Engineer: The target is a DUF3303 domain-containing protein from Rhodospirillaceae.

Target sequence: MKNFICVHEFKSESLQEKYFEAIRYFEDRSVSSIKDGKAHFLMNFNNGTESMKMFCWWEAVDADAIIEKLGEMNVFFETECIEMNNVFDTRTDQS

Starting nanobody, numbered sequentially along the chain: EVQLVESGGGLVQPGGSLRLSCTASGMIGRILAMGWYRQAPGNQRELAATILLRRFKKYADSVKGRFTISRDKNTVYLQMNSLKPEDTAVYYCHLETVDDDGTEYDYWGQGTQVTVSS

Predicted complex (target, then binder):
Amino acid sequence: MKNFICVHEFKSESLQEKYFEAIRYFEDRSVSSIKDGKAHFLMNFNNGTESMKMFCWWEAVDADAIIEKLGEMNVFFETECIEMNNVFDTRTDQS
Amino acid sequence: EVQLVESGGGLVQPGGSLRLSCTASGMIGRILAMGWYRQAPGNQRELAATILLRRFKKYADSVKGRFTISRDKNTVYLQMNSLKPEDTAVYYCHLETVDDDGTEYDYWGQGTQVTVSS
């Protein structure tokens, strides 16, 4: 499994609004929470409707597995996944 | 041209059930949402139930627990149980589509009457 940072850019303000309405209703049941050995969603960073971009951290075998896992969610935004296999987390490096 | 064919309305006693269906046909792009809005005389059209993609269901508070929305390909269904007189309205099928550029399109059915009366 490799680490990816994915950039999602909403296709329009209308689709952005629909996306955040849907996610609020099913926030605890995001499609990415279930591990399947191909792609596993870890974190999302967003500013709600204040930014047309969101950033996600995934573990996956490749970027195609992430796009496949997103499935129908891809109607809301374009996605670019960048492989990043080195992670430095100051919270976990403290002793 | 996109067409919506609705069926399943009618007259039913309080506590009864009806199943509405709506099939979208023609040059349908990617379906974003399908659902049902209703309008009683003298009122504004209001959402009854909608399903975004094939998974995010939303219901009006007045129908939660009694109505169930589902979708199979280009057909949306509304199972209406425990019907009350206040459910009496014209029910309109609503289709939203989106193209590859993110442009959205809305389509409405002609409506089907649901009447709940003893």

Analyst: All structures and binding effects here are model predictions, not experimental findings.

Engineer: The first step puts asparagine in place of binder Asp101, which grazes target Lys11 from CDR3. Does predicted affinity rise or fall?

Analyst: Neither; it is conserved, and the starting design stays. Asn101 also just brushes Lys11, so the acid seems to add little. Binder Arg30 now lies near that like-charged lysine.

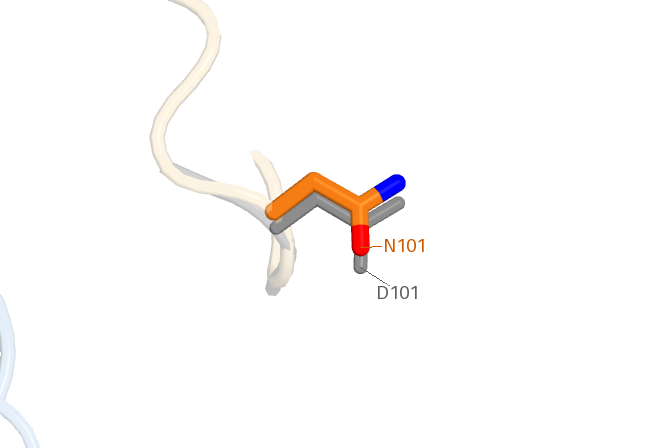
Asparagine in place of binder Asp101, with the old side chain gray and the new one orange; target residues, blue in these close-ups, are too distant to appear. Each close-up shows one of several predicted models, with close polar atoms joined by dashes; the text counts only contacts that most of the models share.

Engineer: Binder Arg30, in CDR1, rests against target Val75. Does isoleucine in its place leave predicted binding unchanged?

Analyst: Yes, about unchanged, so it is not kept. Ile30 also rests on Val75, suggesting that this contact needs no charge.

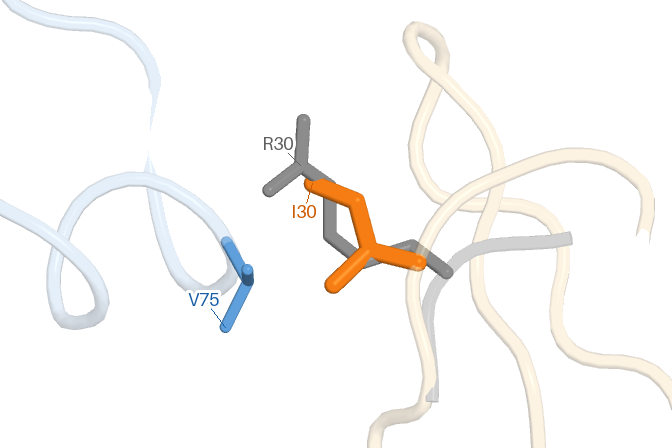
Isoleucine in place of binder Arg30, with target Val75.

Engineer: What is your verdict on lysine in place of that same Arg30 beside target Val75: a help, a hindrance or neither?

Analyst: Neither, by prediction, so arginine stays. Lys30 meets Val75 too, probably through the hydrocarbon stem both residues share.

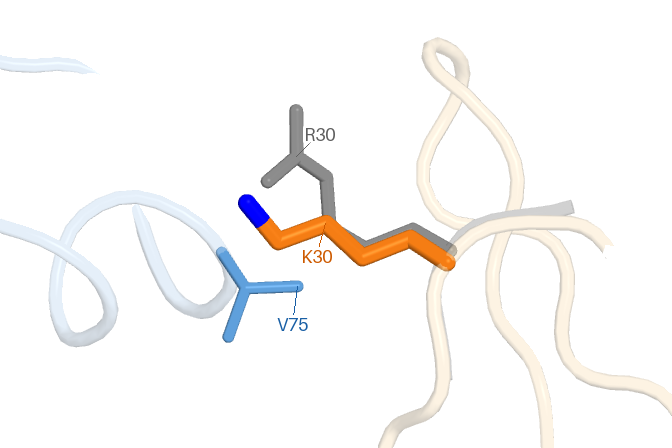
Lysine in place of binder Arg30, with target Val75.

Engineer: Next come valine in place of binder Leu32, glutamine in place of Arg54 and phenylalanine in place of Val98. Leu32 lies against target Leu15 and Lys18, Arg54 forms a salt bridge with target Glu72, and Val98 skims target Leu15 and Val75. Say whether these raise binding.

Analyst: They don't; predicted binding falls sharply, and all are dropped. No reliable bound arrangement emerges, so neither a contact nor a single substitution can be blamed.

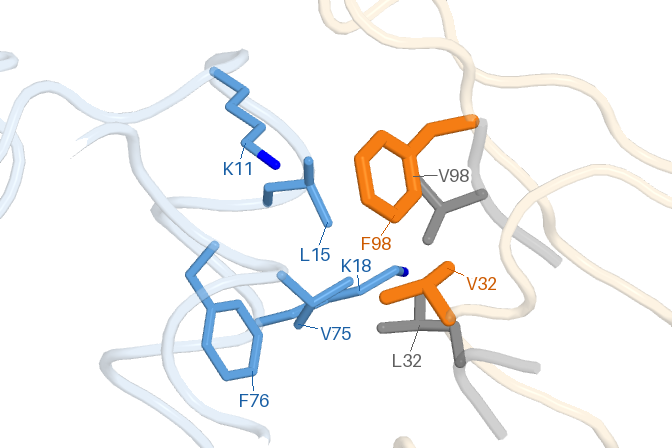
Valine in place of binder Leu32 and phenylalanine in place of Val98, with target Lys11, Leu15, Lys18, Val75 and Phe76.

Engineer: Binder Phe56, in CDR2, nestles against target Ala22, Phe26 and Met73. Could tyrosine in its place give a tighter hold?

Analyst: No, the modelled hold stays similar, and phenylalanine remains. Tyr56 contacts target Glu21, Ala22 and Tyr25 instead. Binder Val98 settles onto target Val75 while binder Leu52 leaves target Phe76, so gains and losses may cancel.

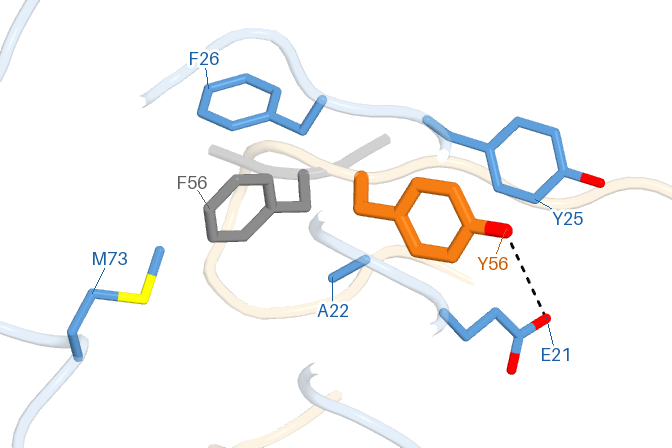
Tyrosine in place of binder Phe56, with target Glu21, Ala22, Tyr25, Phe26 and Met73.

Engineer: Now take tryptophan in place of binder Leu32, threonine in place of Lys57 and asparagine in place of Asp101. Leu32 sits on target Leu15 and Lys18, Lys57 grazes target Tyr25 and Phe26, and Asp101 grazes target Lys11. Is the interaction likely to be reinforced?

Analyst: No, it is predicted to be badly undermined, with no dependable pose, and the set is discarded. Asn101 alone is harmless, which points toward the other substitutions. Tryptophan may be too bulky, but it is not tested alone.

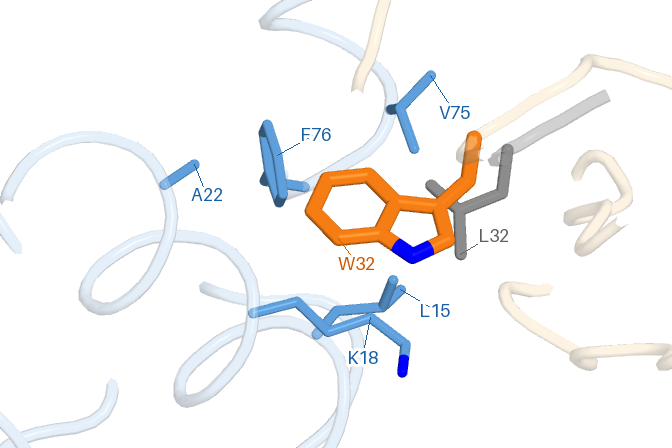
Tryptophan in place of binder Leu32, with target Leu15, Lys18, Ala22, Val75 and Phe76.

Engineer: Consider isoleucine in place of binder Leu53, proline in place of Arg55 and isoleucine in place of Phe56. Leu53 contacts target Glu72 and Phe76, Arg55 brushes target Val31, and Phe56 covers target Ala22, Phe26 and Met73. Is affinity gained or lost?

Analyst: A great deal of predicted affinity is lost, so the starting design stands. No trustworthy complex forms. Proline and β-branched residues could distort CDR2, though their effects cannot be separated here.

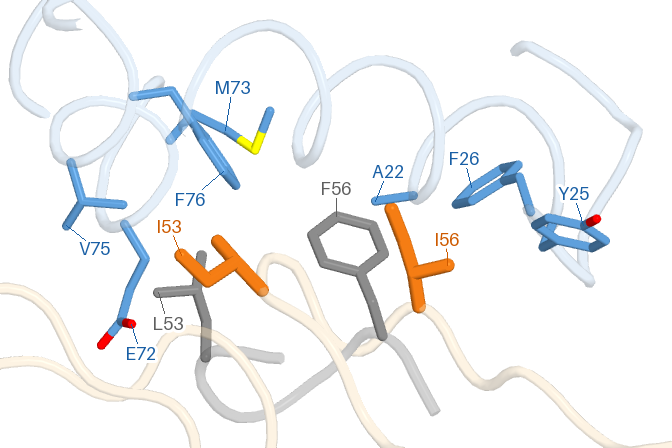
Isoleucine in place of both binder Leu53 and Phe56, with target residues including Ala22, Phe26, Glu72, Met73 and Phe76.

Engineer: Does threonine in place of binder Arg54, the salt-bridge partner of target Glu72, leave binding unchanged?

Analyst: No, predicted binding goes up, making this the best design so far. Thr54 fits against Glu72 and hydrogen-bonds to it, with the backbone taking part, while binder Arg55 takes over the salt bridge. The short hydroxyl side chain apparently adds close polar contact without sacrificing the charge pair.

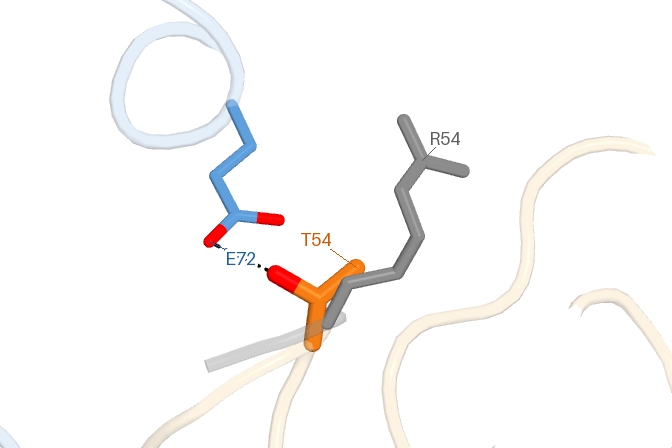
Threonine in place of binder Arg54, with target Glu72.

Engineer: With Thr54 carried forward, is threonine in place of binder Arg30, which leans on target Val75, a help or a hindrance?

Analyst: Neither, really, in the prediction, so it is set aside. Thr30 hardly reaches Val75, suggesting that this contact matters little.

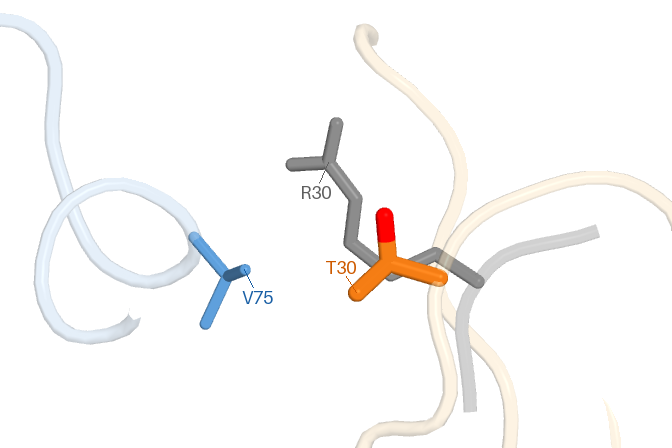
Threonine in place of binder Arg30, with target Val75.

Engineer: Binder Gly29, in CDR1, has no lasting contact with the target. Say whether tyrosine in its place raises binding.

Analyst: It doesn't; computed binding is flat, and glycine stays. The ring finds no steady partner either.

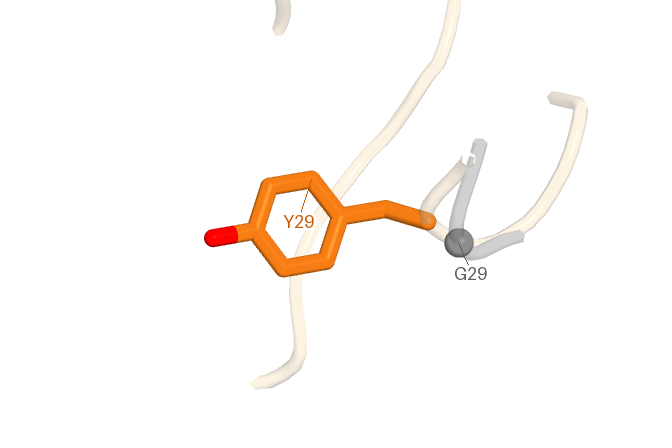
Tyrosine in place of binder Gly29, with no target residue near enough to show.

Engineer: Binder Leu53 now lies against target Glu72, Val75 and Phe76. Could phenylalanine in its place tighten the hold?

Analyst: No, the predicted hold is looser, so leucine stays. Phe53 touches the same residues, but binder Thr54 loses its hydrogen bonding to Glu72, and binder Leu52 leaves target Lys18. The larger ring probably nudges its neighbors out of position.

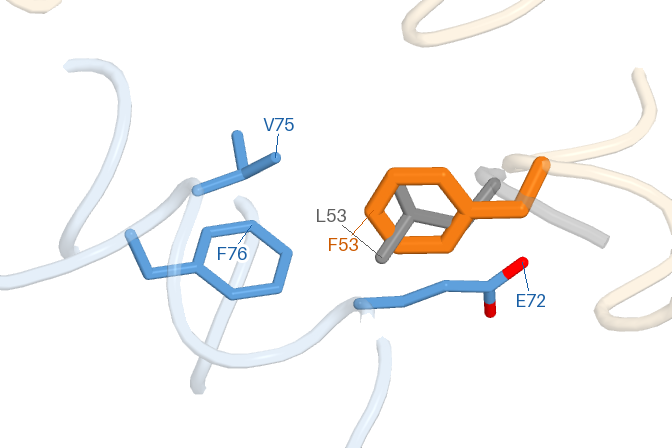
Phenylalanine in place of binder Leu53, with target Glu72, Val75 and Phe76.

Engineer: Binder Val98, in CDR3, now rests on target Leu15 and Val75. Is glutamate in its place likely to reinforce the interaction?

Analyst: No, the prediction has it undermined, and valine remains. Glu98 only skims Leu15, and binder Glu104 also loses its packing there. A charged group likely suits this greasy patch poorly.

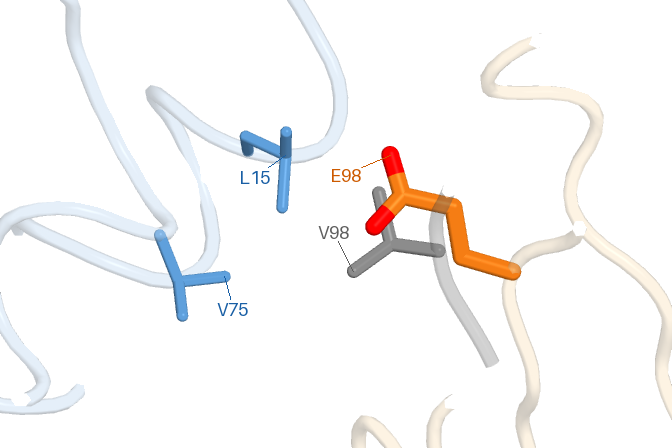
Glutamate in place of binder Val98, with target Leu15 and Val75.

Engineer: Next are methionine in place of binder Leu52, aspartate in place of Thr54 and glycine in place of Glu104. On the target, Leu52 contacts Lys18 and Phe76, and Thr54 hydrogen-bonds to Glu72. Glu104 hydrogen-bonds to target Ser14, touches Leu15 and pairs with Lys18. Does affinity rise or fall?

Analyst: Predicted affinity falls steeply, and none is kept. The binder shifts, with Met52 moving to target Ala22 and Phe26 and Gly104 merely grazing Lys18. Asp54 keeps the backbone hydrogen bond but sets its negative charge beside Glu72, and binder Arg55 loses its salt bridge. Repulsion and the missing glutamate contacts may both contribute.

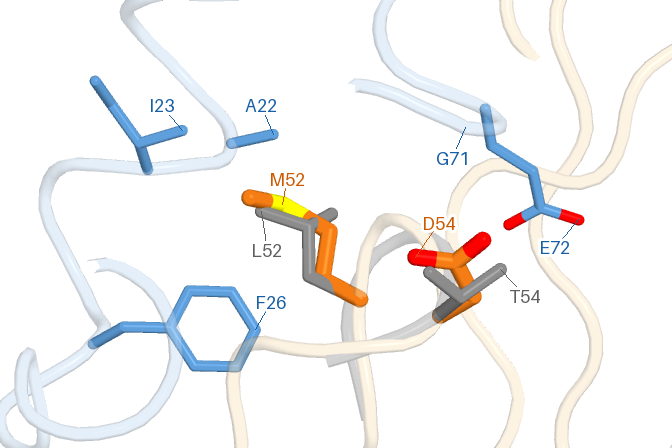
Methionine in place of binder Leu52 and aspartate in place of Thr54, the old binder overlaid on the new pose, with target Ala22, Ile23, Phe26, Gly71 and Glu72.

Engineer: Does isoleucine alone in place of binder Phe56, which covers target Ala22, Phe26 and Met73, leave binding unchanged?

Analyst: No, modelled binding drops a long way, so phenylalanine stays. Ile56 meets target Tyr25 and Phe26. Binder Thr54 picks up target Ala22, but binder Leu32 and Leu52 leave target Lys18, and Leu52 also leaves target Phe76. Since tyrosine is tolerated, this site seems to need an aromatic ring.

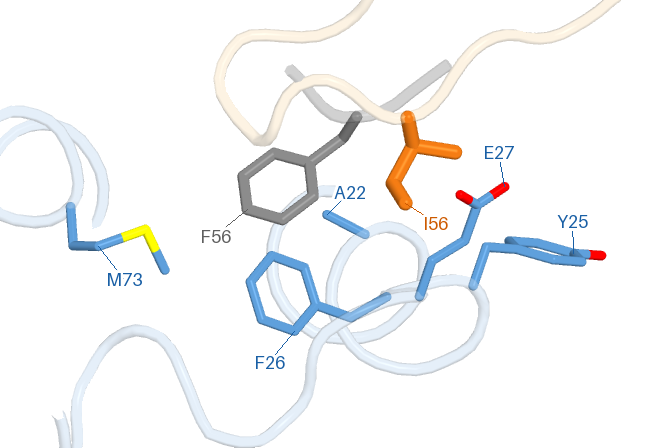
Isoleucine in place of binder Phe56, with target Ala22, Tyr25, Phe26, Glu27 and Met73.

Engineer: What about threonine in place of binder Arg30, isoleucine in place of Leu52 and valine in place of Gly102? Arg30 touches target Val75, Leu52 touches target Lys18 and Phe76, and Gly102 skims target Lys11, Ser12 and Leu15. Help or hindrance?

Analyst: A predicted help, and all are carried into the best design so far. Thr30 rests on Val75, Val102 on Lys11, and Ile52 on target Lys18, Glu21 and Ala22. Binder Lys58 gains target Tyr25, though binder Glu104 loses its salt bridge to Lys18. Thr30 alone changes little, so new packing by Ile52 or Val102 may be responsible, but neither is isolated.

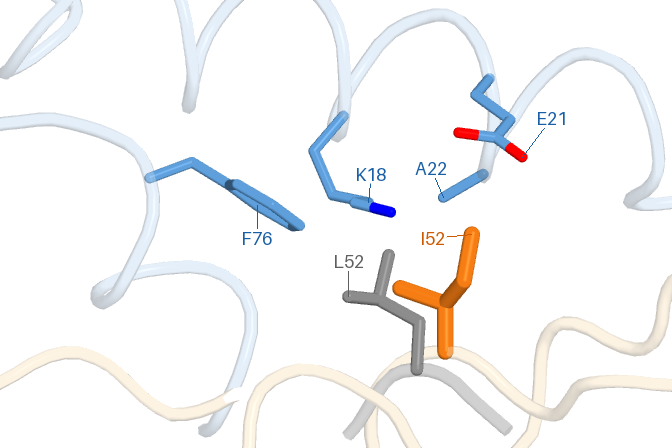
Isoleucine in place of binder Leu52, with target Lys18, Glu21, Ala22 and Phe76.

Engineer: Binder Lys58, in CDR2, forms a salt bridge with target Glu21 and leans on target Tyr25. Say whether arginine in its place raises binding.

Analyst: It doesn't; predicted binding is level, so it is not adopted. Arg58 keeps the salt bridge and gives up the Tyr25 packing, at no evident cost.

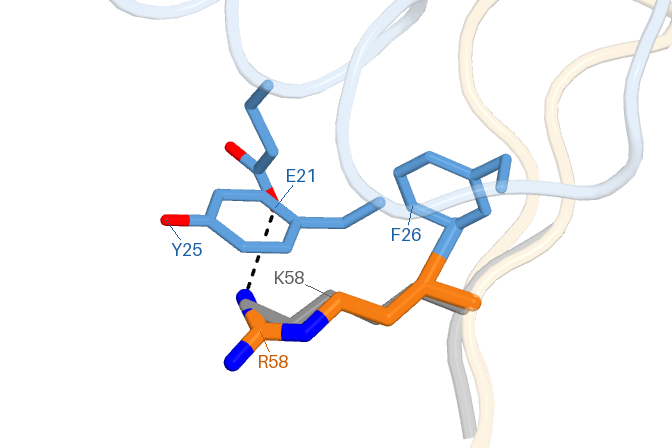
Arginine in place of binder Lys58, with target Glu21, Tyr25 and Phe26.

Engineer: Could glycine in place of that Lys58, with its contacts to target Glu21 and Tyr25, give a tighter hold?

Analyst: Yes, a tighter predicted hold, and this becomes the best design so far. The salt bridge goes and Gly58 only brushes Tyr25, but binder Thr50 and Ile52 now close onto that ring. Removing a long side chain, whether lysine or arginine, plausibly makes room for packing worth more than the charge pair.

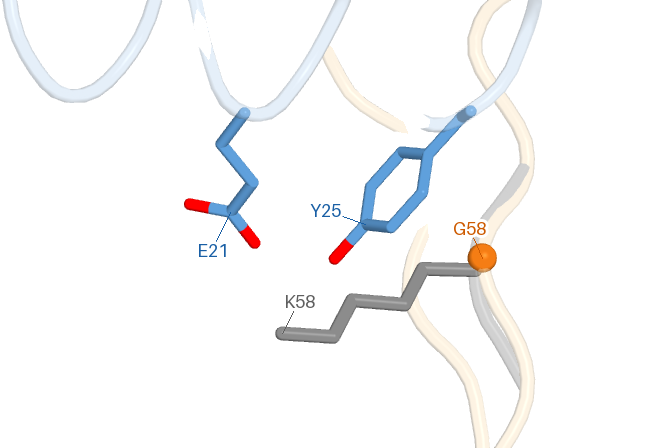
Glycine in place of binder Lys58, with target Glu21 and Tyr25.

Engineer: Binder Lys57 just grazes target Tyr25. Is arginine in its place likely to reinforce the interaction?

Analyst: No, the prediction leaves it much as is, and lysine stays. Arg57 makes the same glancing contact, probably too marginal to matter.

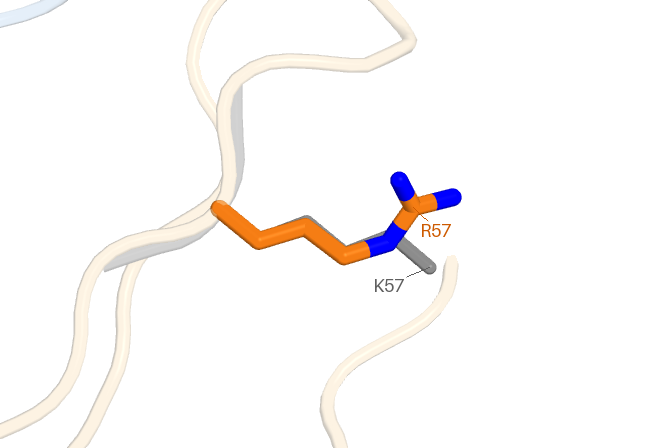
Arginine in place of binder Lys57, with no target residue near enough to show.

Engineer: Which design is best overall?

Analyst: The one carrying Thr30, Ile52, Thr54, Gly58 and Val102. It is predicted to bind far better than the start, with a confidently modelled interface.

Its sequence: EVQLVESGGGLVQPGGSLRLSCTASGMIGTILAMGWYRQAPGNQRELAATIILTRFKGYADSVKGRFTISRDKNTVYLQMNSLKPEDTAVYYCHLETVDDDVTEYDYWGQGTQVTVSS

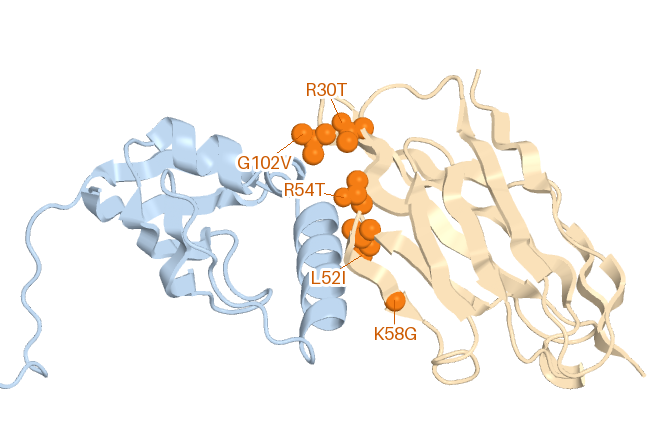
The whole final complex, with the target pale blue, the binder pale orange and side chains that differ from the start as orange spheres.

Engineer: What does this target want from a binder?

Analyst: The predictions favor close packing on its helices, led by CDR2. That means an aromatic ring at binder position 56, near target Ala22, Phe26 and Met73, and leucine at 53 against target Glu72, Val75 and Phe76. Binder Thr54 and Arg55 supply hydrogen bonding and a salt bridge to Glu72, while glycine at 58 seems to let binder Thr50 and Ile52 reach target Tyr25.

Elsewhere, the favored design keeps binder Leu32 on target Leu15, Lys18 and Phe76, and nonpolar valines at binder positions 98 and 102. Binder Glu96 pairs with target Lys18, and binder Glu104 hydrogen-bonds to target Ser14. Binder positions 29, 30, 57 and 101 tolerate the single substitutions tried.

The predictions argue against isoleucine at 56, phenylalanine at 53, glutamate at 98 and long basic side chains at 58. An acid at 54 and replacements for Leu32 also look risky, though those appear only alongside other substitutions.